# Mutations in a minibinder against an ArsR/SmtB family transcription factor

The target is an ArsR/SmtB family transcription factor from an unclassified Streptomyces.

Target sequence: MVVHHPVAWHSRPESIDEMQRRLTILSDPARLALCRHLVNEAITTSDLARRMSMTRPQVSRHLAKLRAAGVLTSRRSGRYVYHRVDADTVMRIGVELLRAIER

Starting binder: EEEEEWSEAKREFLQAFLELIQALIKIYKSGSISEEEIEIVRVPLRRLERLYARIERSSSSSSSASFAEEILRLLERLLERR

Here is the predicted structure of the unmutated complex.
């Protein structure tokens, strides 16, 4: 048997445990507030800290969790790193959540 | 241009949907939906529908438009059960 059928290749949701982990990350009110800021524009860690009345380490920890959930992109521009929420990724997670509720 | 209009409508849709996310996560974890939770979902649905119409009008094709349409369809089915 030399040839595979590539049917199994597709983008799919993670295991149930991974979905619950991503949902737990997104359920935090502070992380959702950060997402709302980051949907509108790319923002540095320092600017987010100021807007949220949080320290930079607190913001960095939240951003790391958002990155682990796959919703954050970051780009260096000059000396600064700018963060932004990927709208398509968040919407896709939303579809997966709603489909899981429907079952 | 159309790209800018699309981006604005998409961002507004996502922001409105993010306001629902906490309620949806709670429903998922509990495995049931209460009457209060149904209303939390129902109220913003009309805003999401108007925003989707703007997205569809402004865009010829997009994965975001596809996901937005599916989100609306699934929300409508969720509400149909009540």
């Amino acid at each position: 048997m030399v040839v595979h059928h590539p049917v199994a290749w597709h983008s799919r949701p993670e295991s149930i445990d991974e979905m619950q982990r991503r949902l737990t990350i997104l359920s935090d009110p502070a992380r959702l507030a950060l997402c709302r800021h980051l949907v509108n524009e790319a923002i540095t860690t320092s600017d987010l800290a100021r807007r949220m009345s949080m320290t930079r380490p607190q913001v960095s920890r939240h951003l790391a969790k958002l990155r682990a959930a796959g919703v954050l992109t970051s780009r260096r521009s000059g000396r600064y790193v700018y963060h932004r929420v990927d709208a398509d990724t968040v919407m896709r997670i939303g579809v997966e959540l709603l489909r899981a509720i429907e079952r | 241009e159309e790209e800018e209009e699309w981006s604005e409508a998409k961002r507004e849709f996502l922001q409105a949907f993010l306001e629902l996310i906490q309620a949806l996560i709670k429903i998922y974890k509990s495995g049931s939906i209460s009457e209060e939770e149904i209303e939390i979902v129902r109220v913003p649905l009309r805003r999401l529908e108007r925003l989707y119409a703007r997205i569809e009008r402004s865009s010829s094709s997009s994965s975001s438009a596809s996901f937005a349409e599916e989100i609306l369809r699934l929300l409508e089915r969720l509400l149909e059960r009540r």

All structures and outcomes here are computed predictions, without confirmation by experiment.

## Q22M+S64R

Q22M+S64R is predicted to be strongly deleterious, so the starting design remains the running best. There, binder Gln22 in helix 1 rests against target Leu32, and binder Ser64 in helix 3 hydrogen-bonds to target Asp88. Arginine could in principle pair with aspartate, but the mutant cannot be placed reliably, leaving its contacts unknown.

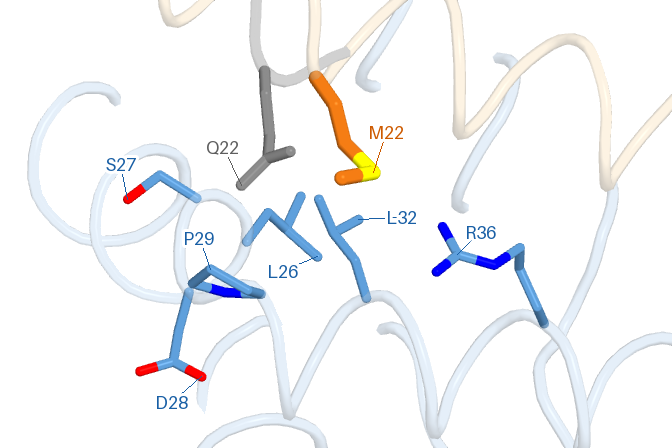
Q22M overlaid on the earlier pose, with the old side chain gray, the new one orange and target residues, including Ser27 and Leu32, blue. Throughout, dashed lines are the polar contacts of just the one model drawn; the description keeps to bonds found in a majority of the models.

## A68V+L78Y

A68V+L78Y ranks far worse than the running best. Binder Ala68 and Leu78, in helix 3, only graze target Met91 and Ile101, respectively. Larger side chains may fit poorly at these margins, though the mutant yields no dependable complex to show it.

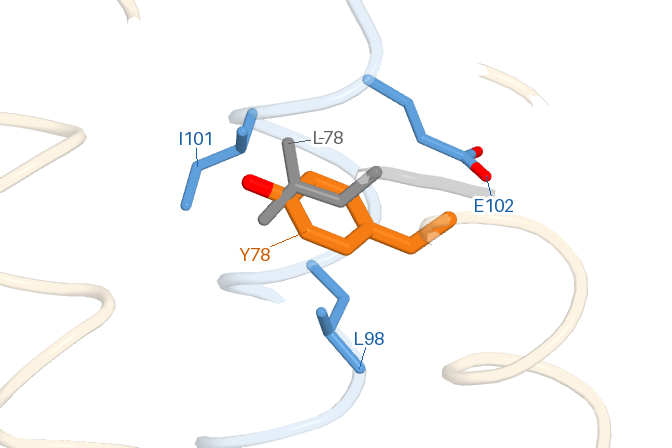
L78Y beside target Leu98, Ile101 and Glu102.

## F17V+L24F+K29R

F17V+L24F+K29R underperforms in silico. In binder helix 1, Val17 meets target Val90, whereas Phe17 reaches Gly94 and Leu98. Binder position 24 also loses target Leu98, while Arg29 gains a hydrogen bond to target Ser27. The binder shifts, engaging its Trp6 but losing contacts from Ile21, Ile27 and Tyr28, apparently a poor exchange.

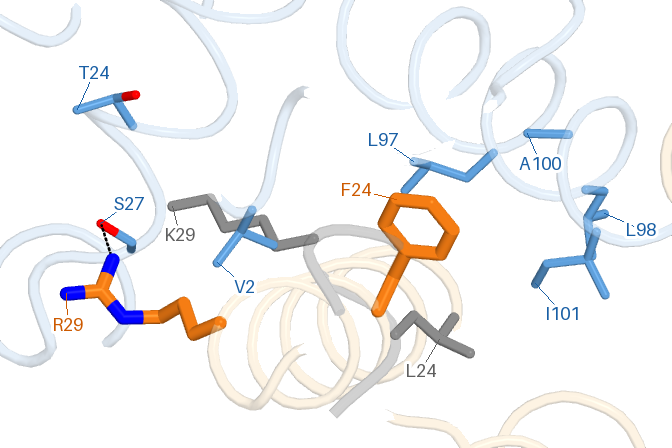
L24F and K29R with target Ser27, Leu97, Leu98 and Ile101.

## Q22T+S64R+E70D

With Q22T+S64R+E70D, the modelled interface deteriorates sharply. The mutations affect the partners of target Leu32 and Asp88, along with the salt bridge from binder Glu70 to target Arg99. Aspartate keeps the charge but may lack the reach; the mutant's placement is too uncertain to tell.

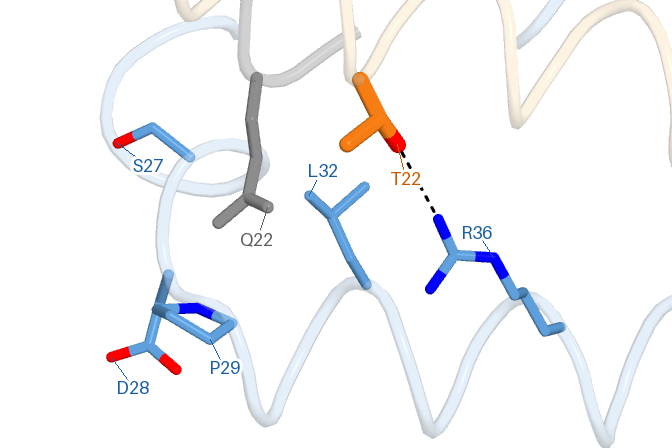
Q22T near target Ser27, Pro29 and Leu32.

## Q15I+L18F+S64R

Q15I+L18F+S64R is much less likely to bind, by the model. In the running best, binder Gln15 hydrogen-bonds to target Asn40 and Leu18 lies against target Cys35. An isoleucine side chain cannot make that bond, and the serine bonded to target Asp88 is again replaced. No trustworthy arrangement emerges to separate these effects.

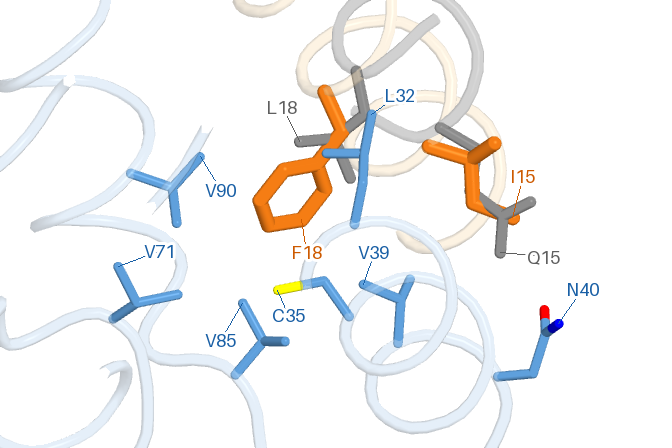
L18F and Q15I facing target Cys35, Val39 and Asn40.

## R11M+F13G

R11M+F13G underperforms by a wide margin in silico. In helix 1, binder Arg11 touches target Val39 and Asn40 near the like-charged Arg84, while binder Phe13 covers target Met91. Glycine removes that cover and tends to destabilize helices, which may explain why the mutant finds no clear docking position.

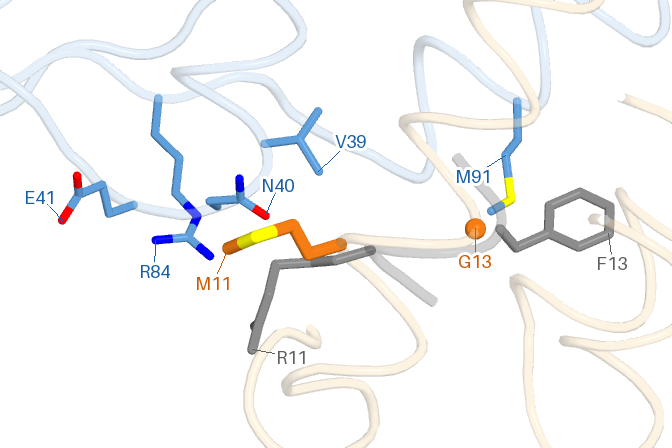
R11M and F13G superimposed on the earlier pose, with target Val39, Asn40, Arg84 and Met91.

## R11N+K29Y

R11N+K29Y is predicted to be beneficial and becomes the running best, so both mutations carry forward. Binder Asn11 keeps contact with target Val39 without bringing a positive charge near Arg84. Binder Tyr29, like the lysine before it, only brushes the target. Elsewhere, binder Tyr28 gains a hydrogen bond to target Gln20, and binder Gln15 trades its bond to target Asn40 for contact with Val39.

Relief of repulsion is plausible, but neither mutation is isolated. R11M also removes the charge, so this reading requires that F13G or methionine itself cancels the benefit there.

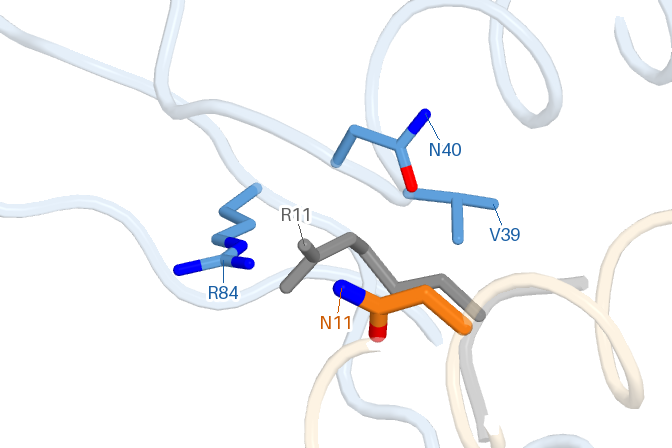
R11N beside target Val39, Asn40 and Arg84.

## I21F+S64R

I21F+S64R ranks far below the new running best. Binder position 21 moves from target Leu32 to Leu26 and Gly94, and binder Arg64 loses the serine's bond to target Asp88 without finding a stable partner. The binder shifts, shedding contacts with target Met19, Leu26 and Met91, which suggests that the added bulk disturbs its seating.

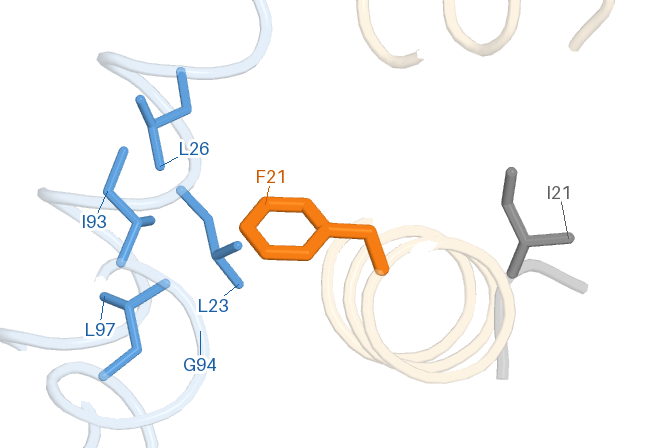
I21F among target Leu26, Gly94 and Leu97, with the old binder overlaid on the new pose.

## F17L+S64H+R77Y

The modelled interface deteriorates greatly with F17L+S64H+R77Y. Binder Leu17 keeps target Gly94 but exchanges Leu98 for Val90, and binder His64 still bonds to target Asp88 while adding Met91. In helix 3, binder Tyr77 touches target Glu102 but cannot reproduce the arginine's salt bridge. That loss and the smaller residue at position 17 may both contribute.

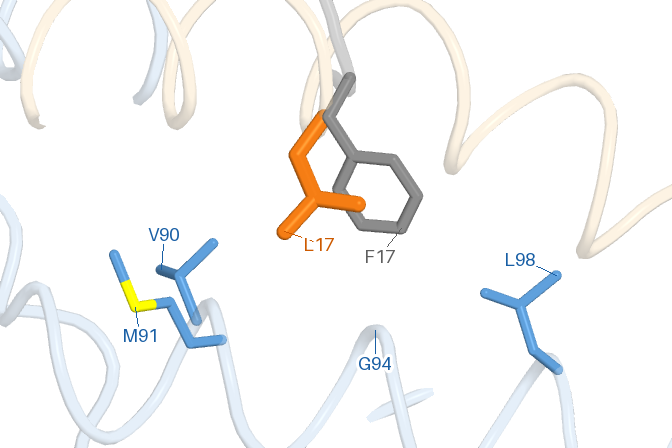
F17L with target Val90, Met91, Gly94 and Leu98.

## I25Q+S64Y

I25Q+S64Y is predicted to be highly deleterious. Binder Ile25 in helix 1 nestles against target Leu23, Leu26 and Ser27, a largely nonpolar patch that probably suits an amide poorly. Tyrosine also replaces the small serine beside target Asp88. The mutant's own contacts remain unresolved.

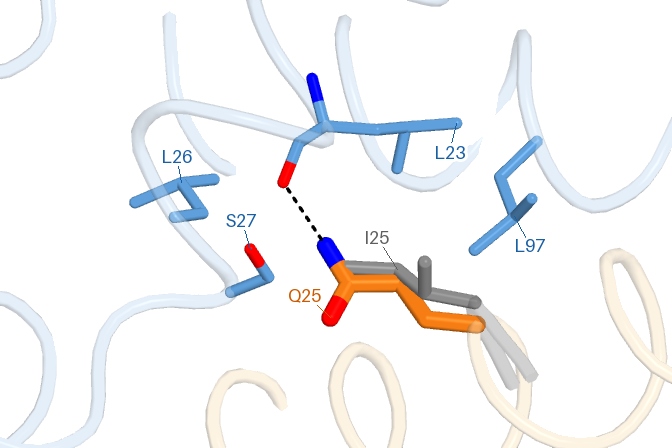
I25Q against target Leu23, Leu26 and Ser27.

## L14M+I71M

L14M+I71M ranks much worse. Binder Met14 retains target Val39, Ala87 and Val90 but loses Met91; binder Met71 in helix 3 retains target Leu98 but loses Met91 and Val95. Gains elsewhere, including at target Glu102, do not compensate. Branched side chains seem to fit this hydrophobic surface better than flexible methionines.

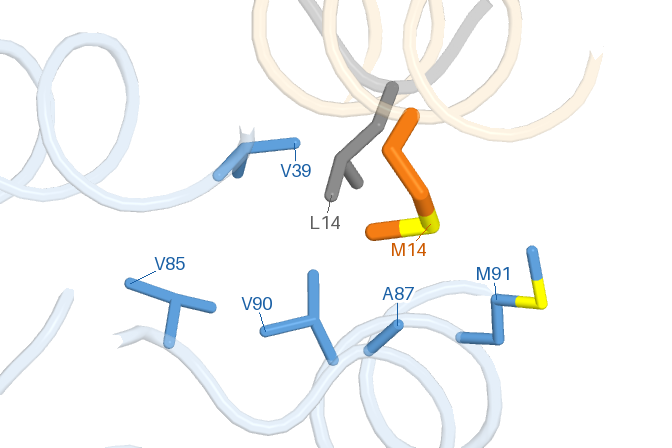
L14M amid target Val39, Ala87, Val90 and Met91.

## F17L+L18F

F17L+L18F is less likely to bind, by the model. Binder position 17 leaves target Gly94 and Leu98 for Val90 and Met91. Binder position 18 keeps target Cys35, loses Arg36 and adds Val39, Val85 and Val90. The cost may lie partly nearby, where binder Ile21 loses target Leu32 and binder Gln22 loses its hydrogen bond to the target Ser27 backbone.

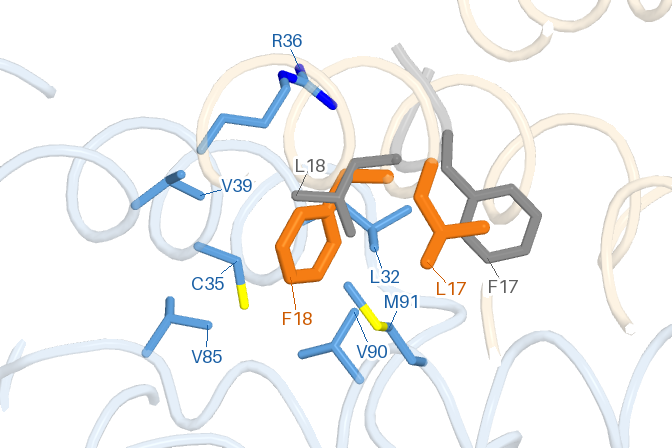
L18F and F17L with target Cys35, Val39, Val90 and Met91.

## E70R+L75I+R77E

E70R+L75I+R77E heavily underperforms in silico. Binder Glu70 and Arg77 pair with target Arg99 and Glu102, while binder Leu75 contacts target Leu98. Reversing both charges would set like against like, a plausible cause, although no reliable complex is predicted.

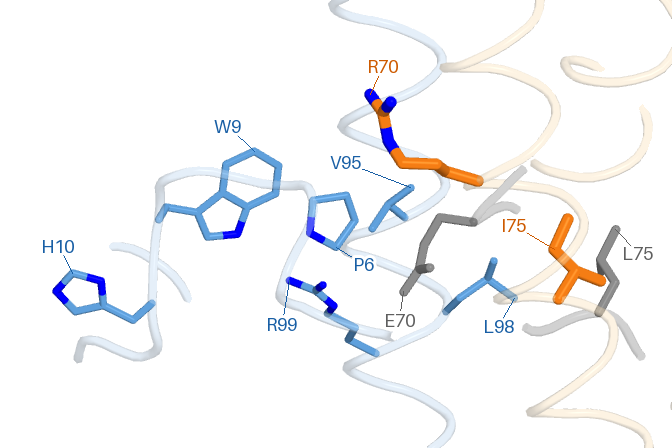
E70R and L75I near target Val95, Leu98 and Arg99.

## Q22F+R77Y

Q22F+R77Y is predicted to be severely deleterious. Aromatic rings replace the binder side chains that hydrogen-bond to the target Ser27 backbone and form the salt bridge with target Glu102. With the mutant's position uncertain, added bulk cannot be distinguished from lost polar contacts.

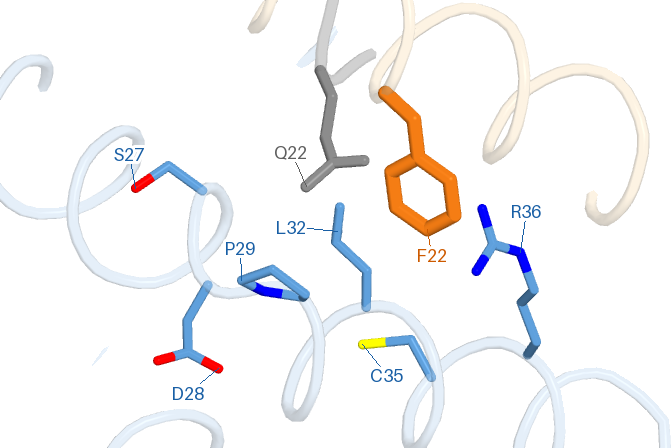
Q22F beside target Ser27, Pro29 and Leu32.

## E19Q+I25E+L74Y

E19Q+I25E+L74Y ranks far worse. Binder Glu19 merely skims target Arg36, but Leu74 sits against target Val95, Leu98 and Arg99. Tyrosine may crowd that site, and binder Glu25 would bring a charge to target Leu23 and Leu26. The model settles on no convincing arrangement.

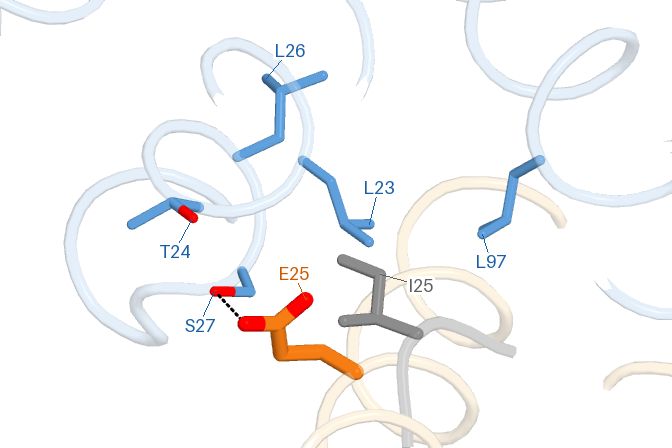
I25E with target Leu23, Leu26 and Ser27.

## N11D+F17A+I21L

With N11D+F17A+I21L, the modelled interface deteriorates markedly. In the running best, these binder positions contact target Val39, the Gly94 and Leu98 patch, and Leu32, respectively. Removing the phenyl ring could leave a gap, but without a well-defined complex no single mutation can be blamed.

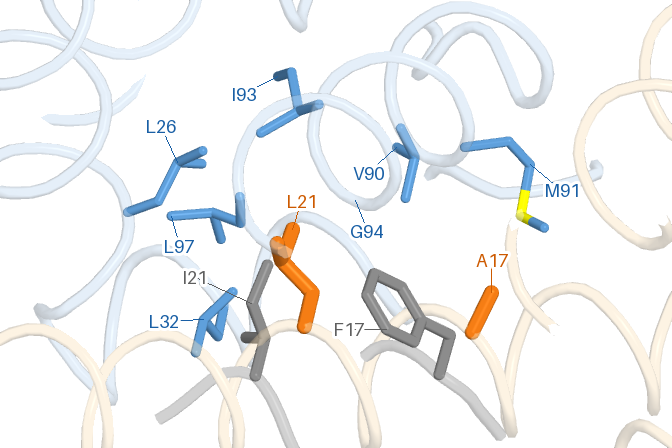
I21L and F17A near target Leu26, Leu32 and Gly94.

## L14F+L18H+E70R

L14F+L18H+E70R is far less likely to bind, by the model. Phenylalanine may overfill the site of binder Leu14 between target Val39 and Met91, histidine adds polarity beside target Cys35, and arginine would face target Arg99. These remain inferences, since the mutant is not docked with any certainty.

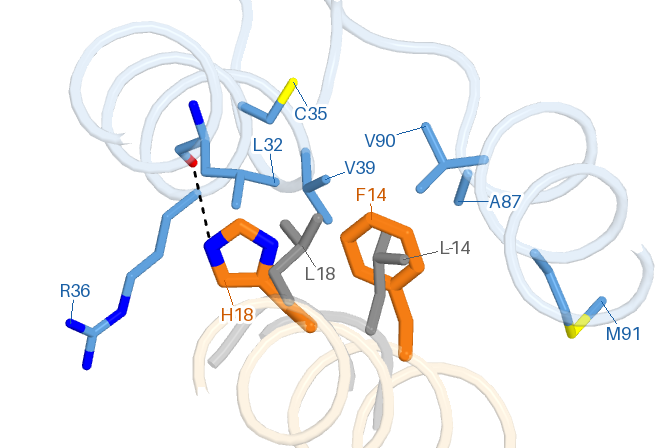
L14F and L18H facing target Cys35, Val39, Val90 and Met91.

## E1S+Q22L+P44K

E1S+Q22L+P44K outperforms the running best in silico and replaces it. Binder Leu22 gives up the glutamine's hydrogen bond but lies against target Ser27 and Leu32. Binder positions 1, in a loop, and 44, in helix 2, make no lasting target contact before or after.

Leucine may suit this patch, although replacing a helical proline could also help by stabilizing the binder. Methionine, threonine and phenylalanine at position 22 fare poorly, but each comes with other mutations that could be responsible.

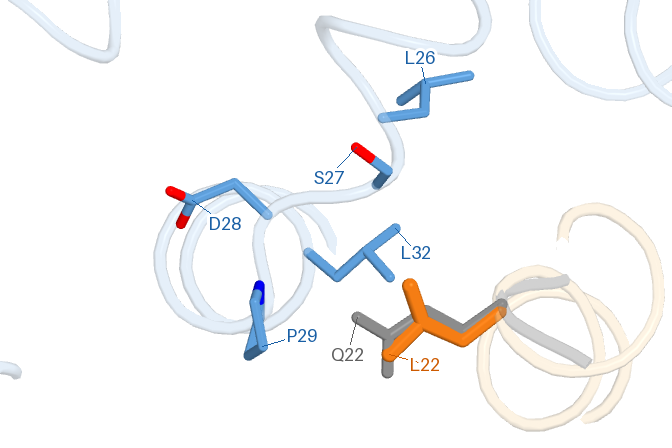
Q22L beside target Ser27, Pro29 and Leu32.

## What the predictions favor

The overall best design, R11N+K29Y followed by E1S+Q22L+P44K, ranks far better than the start and has a confidently predicted interface.

Final binder: SEEEEWSEAKNEFLQAFLELILALIKIYYSGSISEEEIEIVRVKLRRLERLYARIERSSSSSSSASFAEEILRLLERLLERR

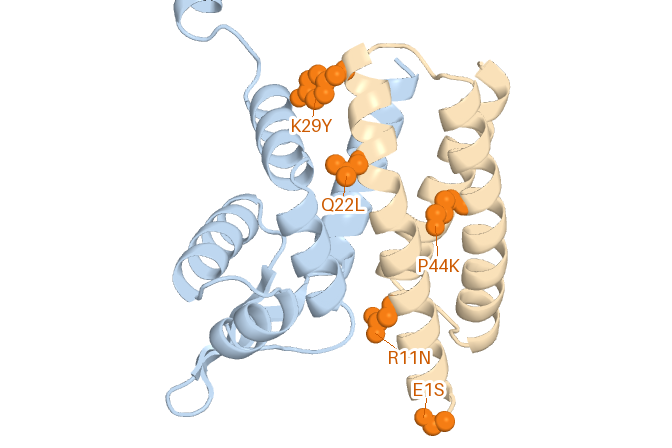
The final complex, with the target pale blue, the binder pale orange and side chains that differ from the start as orange spheres.

Because every mutant combines mutations, preferences at single positions are inferred. The predictions favor a hydrophobic face across binder helices 1 and 3. Binder Phe13, Leu14, Phe17, Leu24, Phe67, Ile71, Leu74 and Leu75 cover the target helix from Ala87 to Ile101. Branched aliphatic residues at binder positions 18, 21, 22 and 25 meet the target surface around Leu23, Leu26, Leu32 and Cys35, and binder Tyr28 adds aromatic packing and a hydrogen bond to target Gln20.

Around this face, the predictions favor complementary polar groups on the binder: neutral Asn11 near target Arg84, Gln15 bonded to the target Arg36 backbone, small Ser63 and Ser64 at target Asp88, and Glu70 and Arg77 opposite target Arg99 and Glu102. They disfavor designs that break those salt bridges, shrink binder Phe13 or Phe17, enlarge Ser64, make position 25 polar, or replace the branched residues at 14, 18, 21 and 71 with rings or methionine.